The target is Mycobacterium tuberculosis paralogous family 11.

Target sequence: MAEREQVQDSSVDWVADHVARYVRTDGADGHEWRPGVFTLLLTTRGRRSGSLRRTALIYGRDGDAYLLVASRGGTPEHPSWYLNLLDDPRVEVQVGAERFTARARVASPAEKPRMWATMAAIWPDYDDYQTRTDREIPVVVLERS

Starting minibinder: QLKAMSEENRKFYDYIMEQYKKNDKKEGKKELLKEFEKKIKKMSKEDREHLQYLLYELFNDED

Folding the sequences together gives this model.
């Protein structure tokens, strides 16, 4: 049996601190970004480094699934966490105090309009981010495994 | 969240993206982030919330 590899925190100090407080407080510090806007911690395996990477992301719900938007502020490049989960869709998730594994998939063309609308109702900036890039910003669906 | 990004926030967003593009090196990005955090600290709470998440997404992008 192999030991679980430790997560490599962000090289950006305040990001690493935010994640650490989220973990230490079981989400009491960090789960709510602002009233009605919540984040989860997503752990993916780095496609180039092989290291586990963890970040906080605004999420929404669709039934039992969690929704994420791979916007990276509307840059022309996909965020690394998205590319990582395309390479290995098995991810670890923390939502508040709850920790679980999930399988990530990209929202299909049929489901994306509904799922995007859910996310834009939570964080309207996503609509603006989409106007800033020709990249079709994906919605990621996390299904608890 | 009730409101989309304000016009002032959109102008500062453009400034962030322009400066981010110019600073390709890891150390330069850290100094740039400190500069941005200082500037948004003087903004309203609502404006800070929009821009803080943008900074989080931009500067926390490592494989």
């Amino acid at each position: 049996m192999a030991e679980r590899e430790q997560v490599q925190d962000s090289s950006v100090d305040w990001v690493a601190d935010h994640v650490a407080r989220y973990v230490r407080t079981d989400g009491a510090d960090g789960h709510e970004w602002r009233p009605g806007v919540f984040t989860l911690l997503l752990t993916t395996r780095g496609r180039r480094s092989g290291s586990l990477r963890r970040t906080a992301l605004i999420y929404g719900r669709d039934g039992d699934a969690y929704l994420l938007v791979a916007s990276r502020g509307g840059t022309p490049e996909h965020p690394s966490w998205y590319l990582n989960l395309l390479d290995d869709p098995r991810v670890e998730v923390q939502v508040g105090a709850e920790r679980f594994t999930a399988r990530a998939r990209v929202a299909s063309p049929a489901e994306k309009p509904r799922m995007w609308a859910t996310m834009a109702a939570i964080w309207p900036d996503y609509d603006d981010y989409q106007t800033r890039t020709d990249r079709e910003i994906p919605v990621v669906v996390l299904e608890r495994s | 969240q009730l409101k989309a990004m304000s016009e002032e926030n959109r102008k500062f967003y453009d400034y962030i993206m322009e400066q981010y593009k110019k600073n390709d090196k890891k150390e330069g990005k850290k100094e740039l982030l400190k500069e941005f955090e200082k500037k948004i600290k003087k903004m309203s709470k609502e404006d800070r919330e929009h821009l803080q998440y943008l900074l989080y997404e931009l500067f926390n992008d490592e494989d």

All structures and binding changes described here are computed predictions, not measurements.

## Mutant 1

M5Y, Y13N and K30N alter the starting design, the initial running best. Binder Met5 lies against target Asp125, Tyr13 against Gly73, Tyr129 and Arg132, and Lys30 grazes Ser11. The mutant is predicted to roughly match the running best and is not kept. Tyr5 shifts to target Asp128, Asn30 disengages and Asn13 retains only Arg132, suggesting that Tyr13's wider contacts are dispensable here.

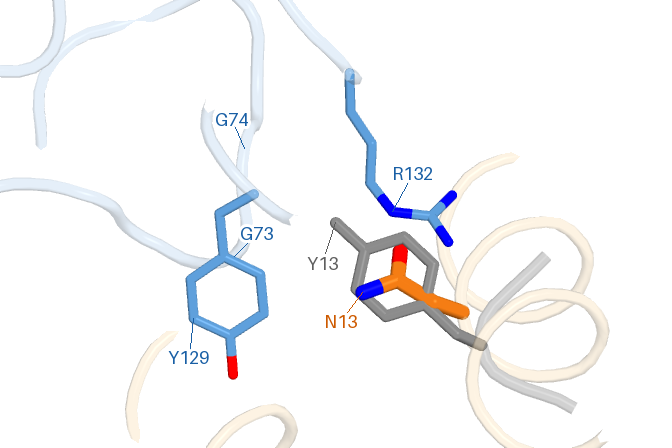
Y13N beside target Gly73, Tyr129 and Arg132, with the old side chain gray, the new orange and target residues blue. Each close-up shows one of several predicted models, with close polar atoms joined by dashes; the text follows the consensus of the predictions, so the two can differ.

## Mutant 2

R10M, H50Y and N60E replace residues that respectively salt-bridge target Asp128, hydrogen-bond Asp125, and bond Ser10 and Thr55. Predicted binding is lower. Binder Tyr50 still bonds Asp125, but Met10 and Glu60 lose their polar links, which may explain the decline.

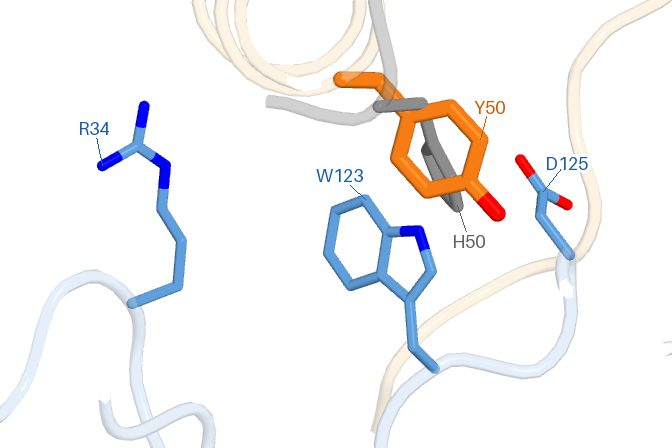
H50Y beside target Arg34, Trp123 and Asp125.

## Mutant 3

E49L, E57Y and D63Y remove three binder carboxylates. Glu49 pairs with target Arg34, Glu57 bonds Ser71 and Gly73, and Asp63 bonds Arg48 and Ser49 while pairing with Arg53. The modelled interaction is severely undermined. The replacements still touch the target, but probably cannot make up for the lost salt bridges and hydrogen bonds.

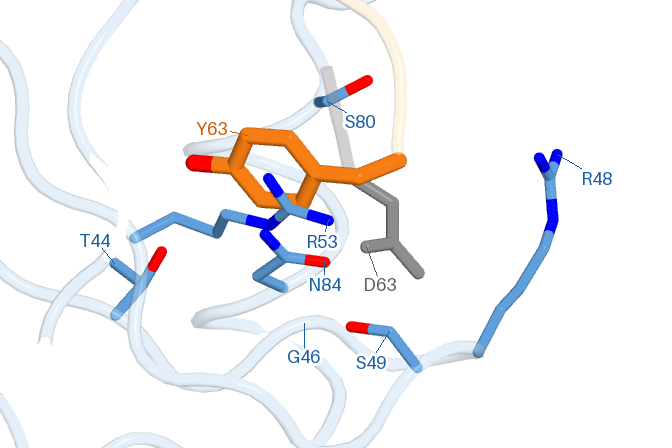
D63Y among target Gly46, Arg48, Ser49 and Arg53.

## Mutant 4

E57N, E62T and D63Y change binder Glu57 and Asp63 again, along with Glu62, which bonds target Ser11. They are expected to make the binder bind worse. None of the new residues makes more than glancing contact, suggesting a loosened C-terminal end.

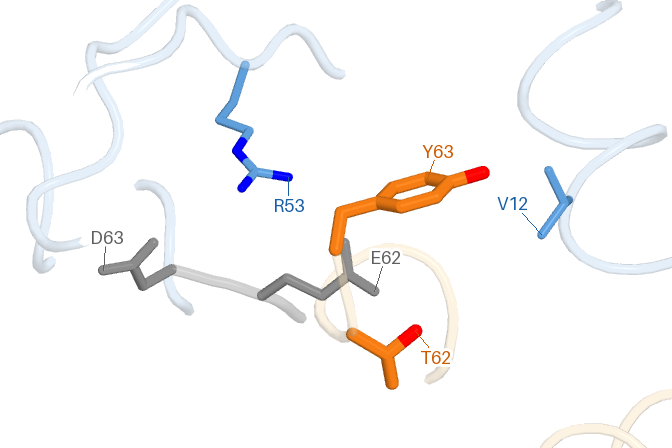
D63Y and E62T near target Val12 and Arg53, with the old binder overlaid on the new pose.

## Mutant 5

Q1L and L55W replace residues that graze target Arg34 and Trp14, while D63Q neutralizes the partner of target Arg53. Predicted affinity trails far behind that of the running best. Binder Trp55 settles against target Val12 and Trp14, and binder Tyr56 loses Trp14. Competition for that ring may contribute, alongside the missing salt bridge.

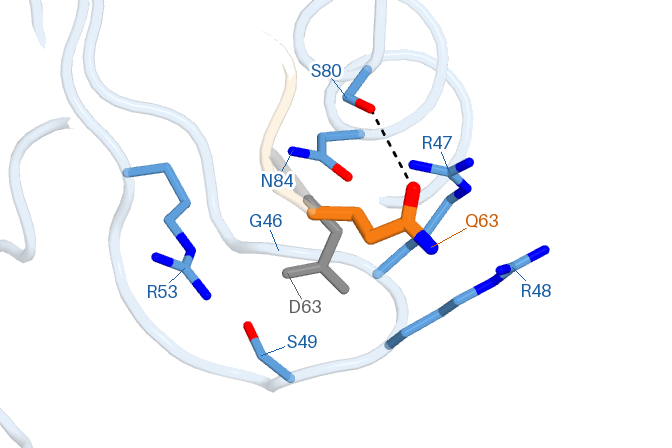
D63Q among target Arg48, Ser49 and Arg53.

## Mutant 6

L54M, E57D and E62H alter contacts with target Gly73, Ser71 and Ser11, respectively. Were the binder to adopt them, the predicted result would be a loss of binding. Asp57 preserves the hydrogen bonds, but Met54 moves to target Tyr129 and His62 leaves Ser11 for Arg53. The contacts single out no cause.

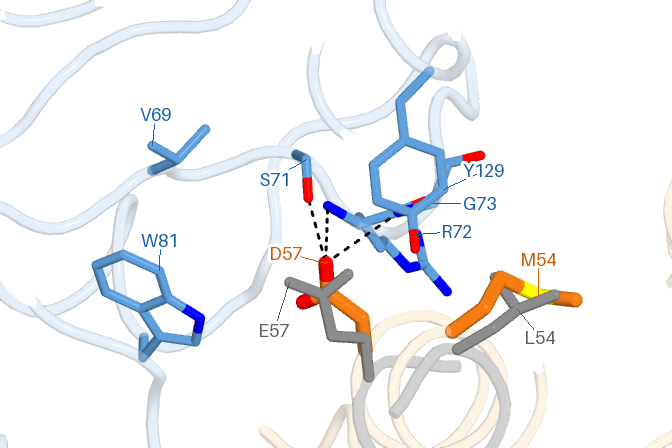
E57D and L54M beside target Ser71, Arg72, Gly73 and Tyr129.

## Mutant 7

M5E and Y13N change residues resting on target Asp125 and Arg132, and D61F replaces an aspartate that pairs with target Arg72 and bonds Ser80. The mutant is predicted to underperform the running best. Binder Glu5 approaches target Asp125 and Asp128, while Phe61 trades its polar bonds for packing against Trp81. Repulsion and lost bonds are both plausible costs.

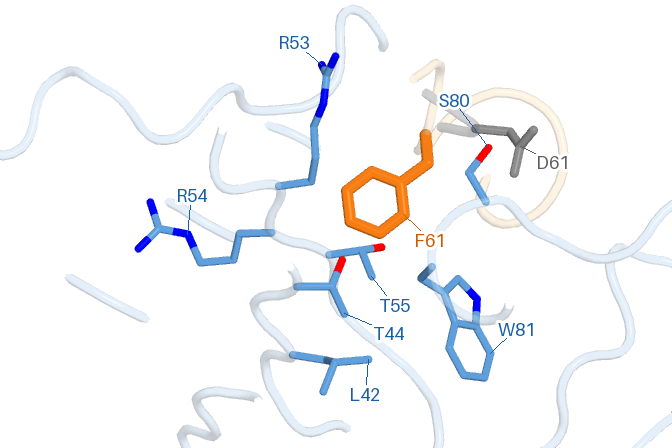
D61F near target Thr55, Ser80 and Trp81.

## Mutant 8

D61N, E62H and D63N remove the acidic side chains that engage target Arg72, Ser11 and Arg53. Computed binding is about steady, and the running best stands. Binder Asn61 stays with target Arg72 and Ser80, His62 bonds Arg72, and Asn63 nearly lets go. These three negative charges thus appear nonessential.

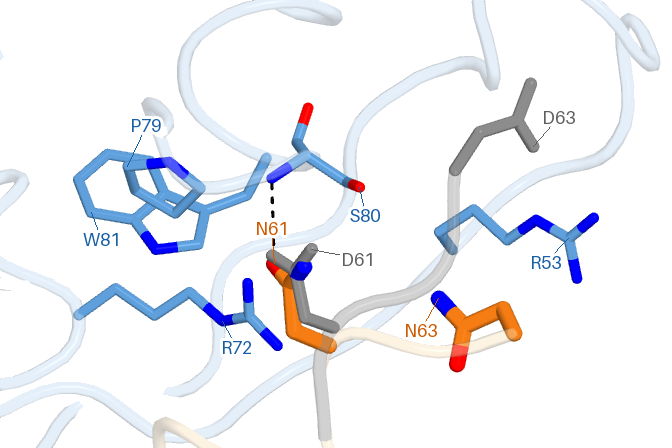
D63N and D61N near target Arg53, Arg72 and Ser80, with the old binder overlaid on the new pose.

## Mutant 9

Q52E and L55M change two neighbors of target Trp14, and D61E lengthens the partner of target Arg72 and Ser80. The modelled interaction is undermined. Binder Glu52 leaves Trp14 for target Trp33 and Arg34, and Glu61 keeps its bonds, but Leu58 loses its backbone bond to target Arg72. The longer side chain at 61 may disturb the local fit.

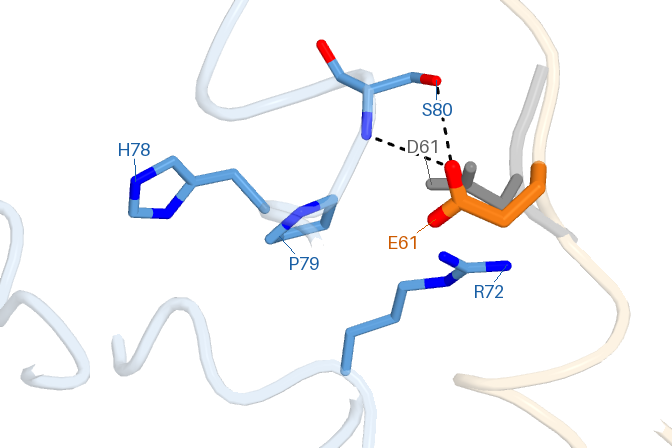
D61E beside target Arg72, Pro79 and Ser80.

## Mutant 10

Y13I, L58H and E62D replace residues hydrogen-bonded to target Gly73, Arg72 and Ser11. They are predicted to make the binder bind far worse. The mutant cannot be placed reliably on the target, so contacts offer no explanation.

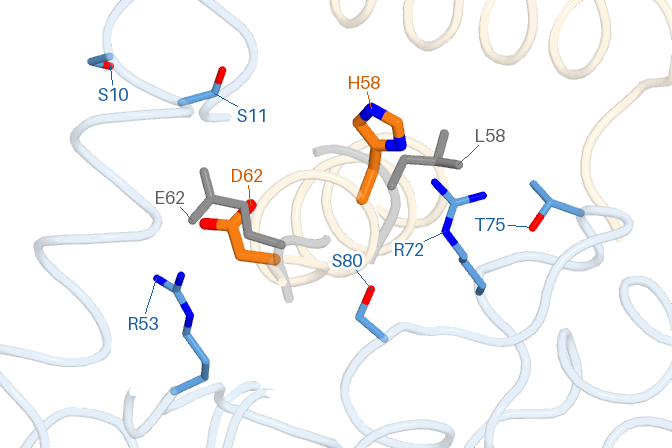
E62D and L58H with target Ser11, Arg53, Arg72 and Thr75.

## Mutant 11

L33Y, E57H and D63Q alter contacts with target Trp14, Ser71 and Arg53, respectively. Predicted affinity about equals that of the running best, which stays. Binder Tyr33 moves to target Val12, His57 bonds Ala56 and Arg72, and Gln63 bonds Arg48 and Ser49. These hydrogen bonds may stand in for those of the carboxylates.

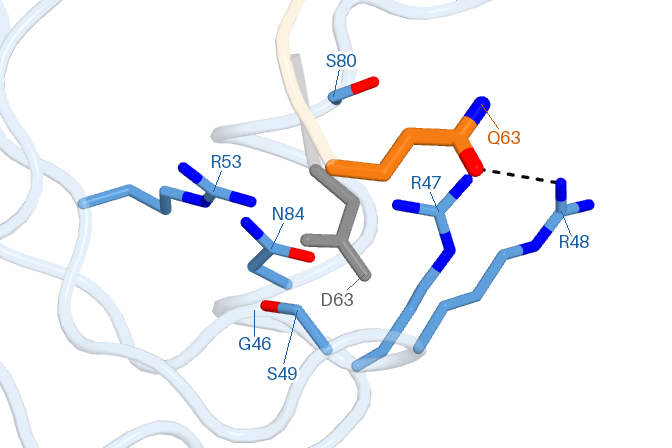
D63Q beside target Gly46, Arg48 and Ser49.

## Mutant 12

Y53R replaces a ring lodged among target Trp33, Ile58 and Trp123, while E57W and N60R replace partners of target Ser71, Ser10 and Thr55. Were the binder to take these on, a large loss of binding would be expected. No dependable structure emerges, although a charge in that hydrophobic pocket is a plausible liability.

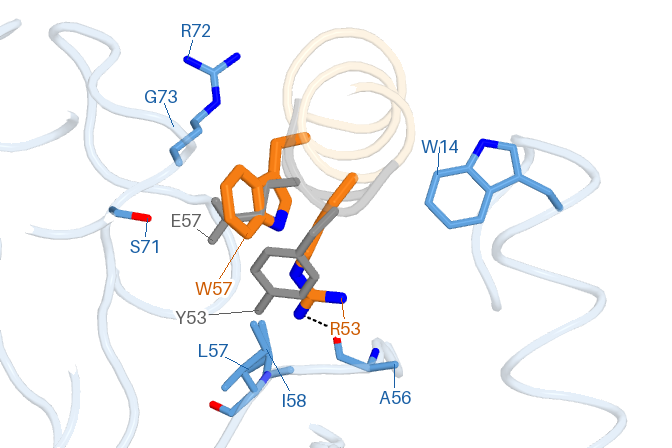
E57W and Y53R with target Trp14, Ile58, Ser71 and Arg72.

## Mutant 13

D14E, N60F and E62H alter a salt bridge to target Arg132 and hydrogen bonds to Ser10, Thr55 and Ser11. The mutant underperforms the running best in the prediction. Binder Glu14 disengages, Phe60 rests on target Val12 and His62 only brushes Ser80. The new packing probably fails to repay the lost polar bonds.

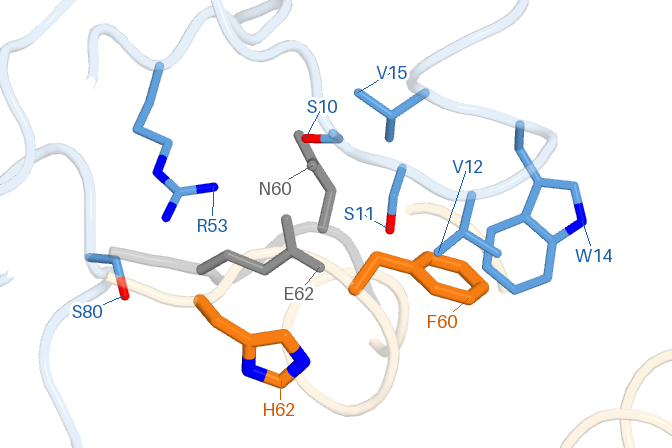
N60F and E62H near target Ser10, Ser11, Val12 and Ser80.

## Mutant 14

L54K, F59L and D61L replace residues that respectively touch target Gly73, graze Val12 and pair with Arg72. Predicted binding is much lower. Binder Lys54 gains a salt bridge to target Asp125 and Leu59 meets Val12, but Leu61 cannot form side-chain hydrogen bonds and Asn60 loses target Ser10. Losses in the tail may outweigh the gains.

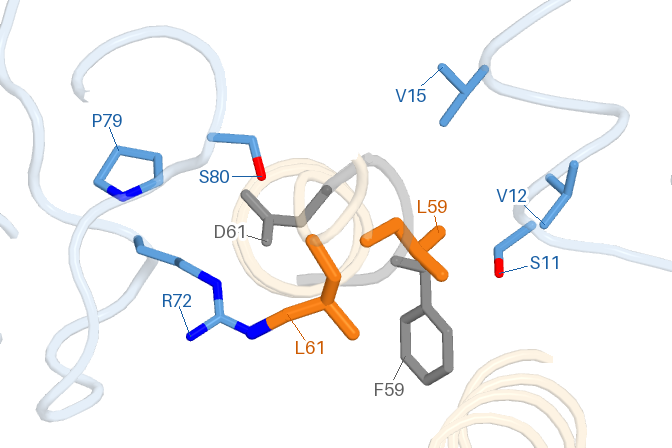
D61L and F59L near target Val12, Arg72 and Ser80.

## Mutant 15

M5Y and Y13D change neighbors of target Asp125 and Arg132, and Y56F strips the hydroxyl from a tyrosine bonded to the backbone of target Ala56. The computed interaction is undermined. Binder Phe56 loses that bond and its contacts with target His18 and Trp33. Binder Asp13 pairs with Arg132 but sits near like-charged Asp128, so either mutation could contribute.

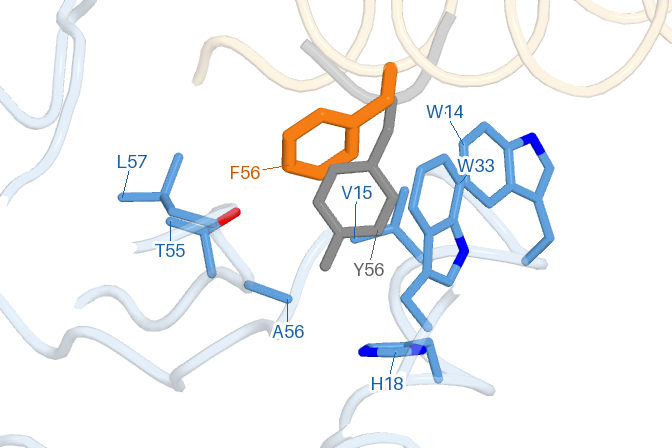
Y56F among target Trp14, Val15, His18, Trp33 and Ala56.

## Mutant 16

R10G, Y56F and L58H replace residues bonded to target Asp128, Ala56 and Arg72. They are expected to make the binder bind far worse. Its placement is too uncertain to read contacts. Both mutants carrying L58H share this result, which casts suspicion on it without isolating it.

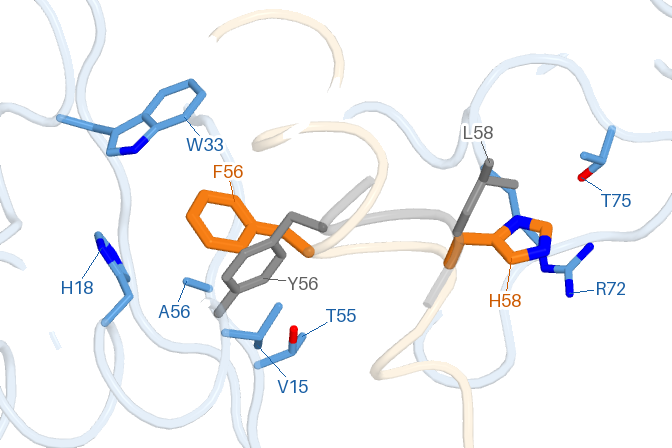
Y56F and L58H with target Trp33, Ala56, Arg72 and Thr75.

## Mutant 17

H50R, Y53W and N60D change the histidine bonded to target Asp125, the tyrosine among Trp33, Ile58 and Trp123, and the asparagine bonded to Ser10 and Thr55. Predicted affinity exceeds that of the running best, and all three mutations are carried forward.

Binder Arg50 forms a salt bridge with Asp125, and Asp60 keeps both hydrogen bonds. Trp53 gives up a bond to the Ile58 backbone but additionally reaches target Trp14, Thr39 and Leu57. Fuller packing and charge pairing probably help, though their shares cannot be separated.

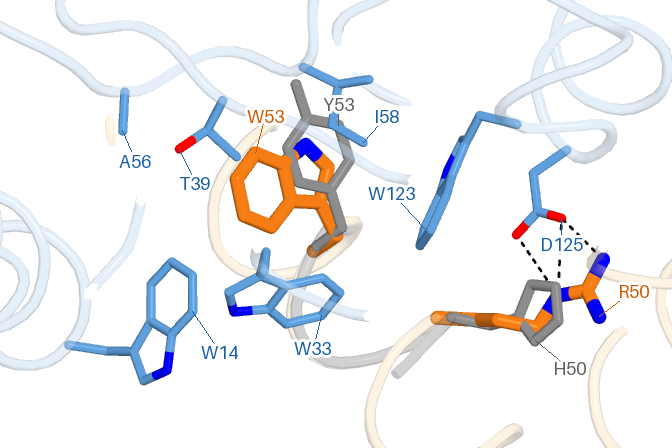
Y53W and H50R among target Trp33, Thr39, Ile58, Trp123 and Asp125.

## Mutant 18

R10K, E49Q and D61N modify the new running best, where Arg10 lies near like-charged target Arg132, and Glu49 and Asp61 pair with target Arg34 and Arg72. Taking them on brings a predicted improvement in binding, and all three are carried forward.

Binder Lys10 pairs with target Asp128, Gln49 bonds Trp33 and Arg34, and Asn61 retains Ser80. Attraction replacing repulsion at position 10 may help, while the amides seem to serve without salt bridges.

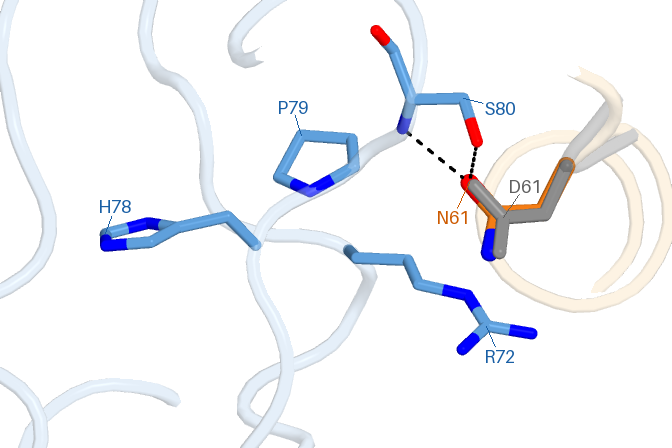
D61N beside target Arg72, Pro79 and Ser80.

## Mutant 19

Q1K, E18K and Y20F replace a glutamine grazing target Arg34 and Pro35, a glutamate with no lasting contact, and a tyrosine bonded to target Arg72. The mutant is predicted to underperform the running best. Neither new lysine gains a partner, Phe20 loses the hydrogen bond, and binder Lys10 and Met17 release target Asp128 and Thr75. A looser hold by the first helix is the likely cost.

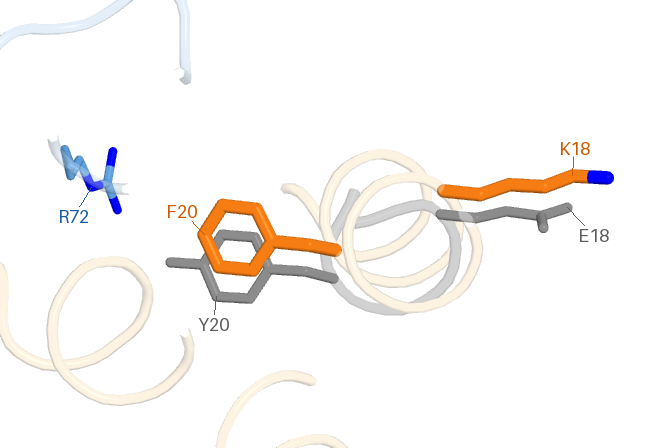
Y20F and E18K with target Arg72.

## The overall best

The overall best is mutant 18, which carries R10K, E49Q, H50R, Y53W, N60D and D61N. It has a confidently modelled interface and is predicted to bind far better than the starting design.

Final sequence: QLKAMSEENKKFYDYIMEQYKKNDKKEGKKELLKEFEKKIKKMSKEDRQRLQWLLYELFDNED

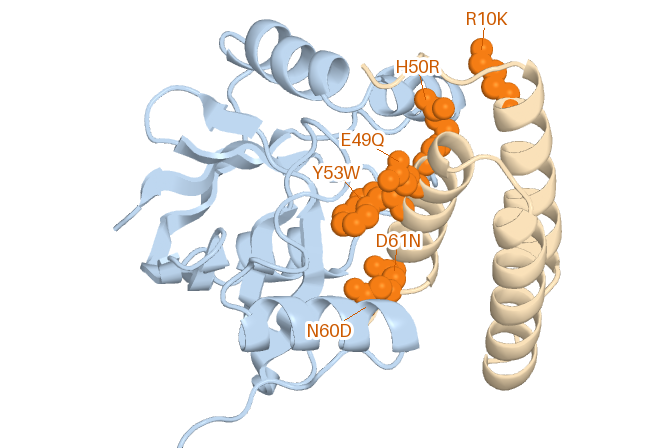
The final complex, with the target pale blue, the binder pale orange and the changed side chains as orange spheres.

Because every mutant combines three mutations, preferences at single positions are inferences. The predictions favor an aromatic center on the binder's third helix: tryptophan at 53 among target Trp33, Ile58 and Trp123, and tyrosine at 56 against target Trp14 and Val15. Around it they favor complementary charges, with binder Lys10, Arg50 and Asp14 facing target Asp128, Asp125 and Arg132. Binder Gln49 and Tyr20 add hydrogen bonds to target Arg34 and Arg72.

In the binder's tail, short polar side chains fare best, with aspartate at 60 and asparagine at 61. Glu57, Glu62 and Asp63 supply further bonds, though some polar replacements are tolerated. The predictions argue against longer or hydrophobic side chains at 60 and 61, tyrosine or tryptophan at 57, replacing Leu54 or Leu58, and placing acids beside target Asp125 and Asp128.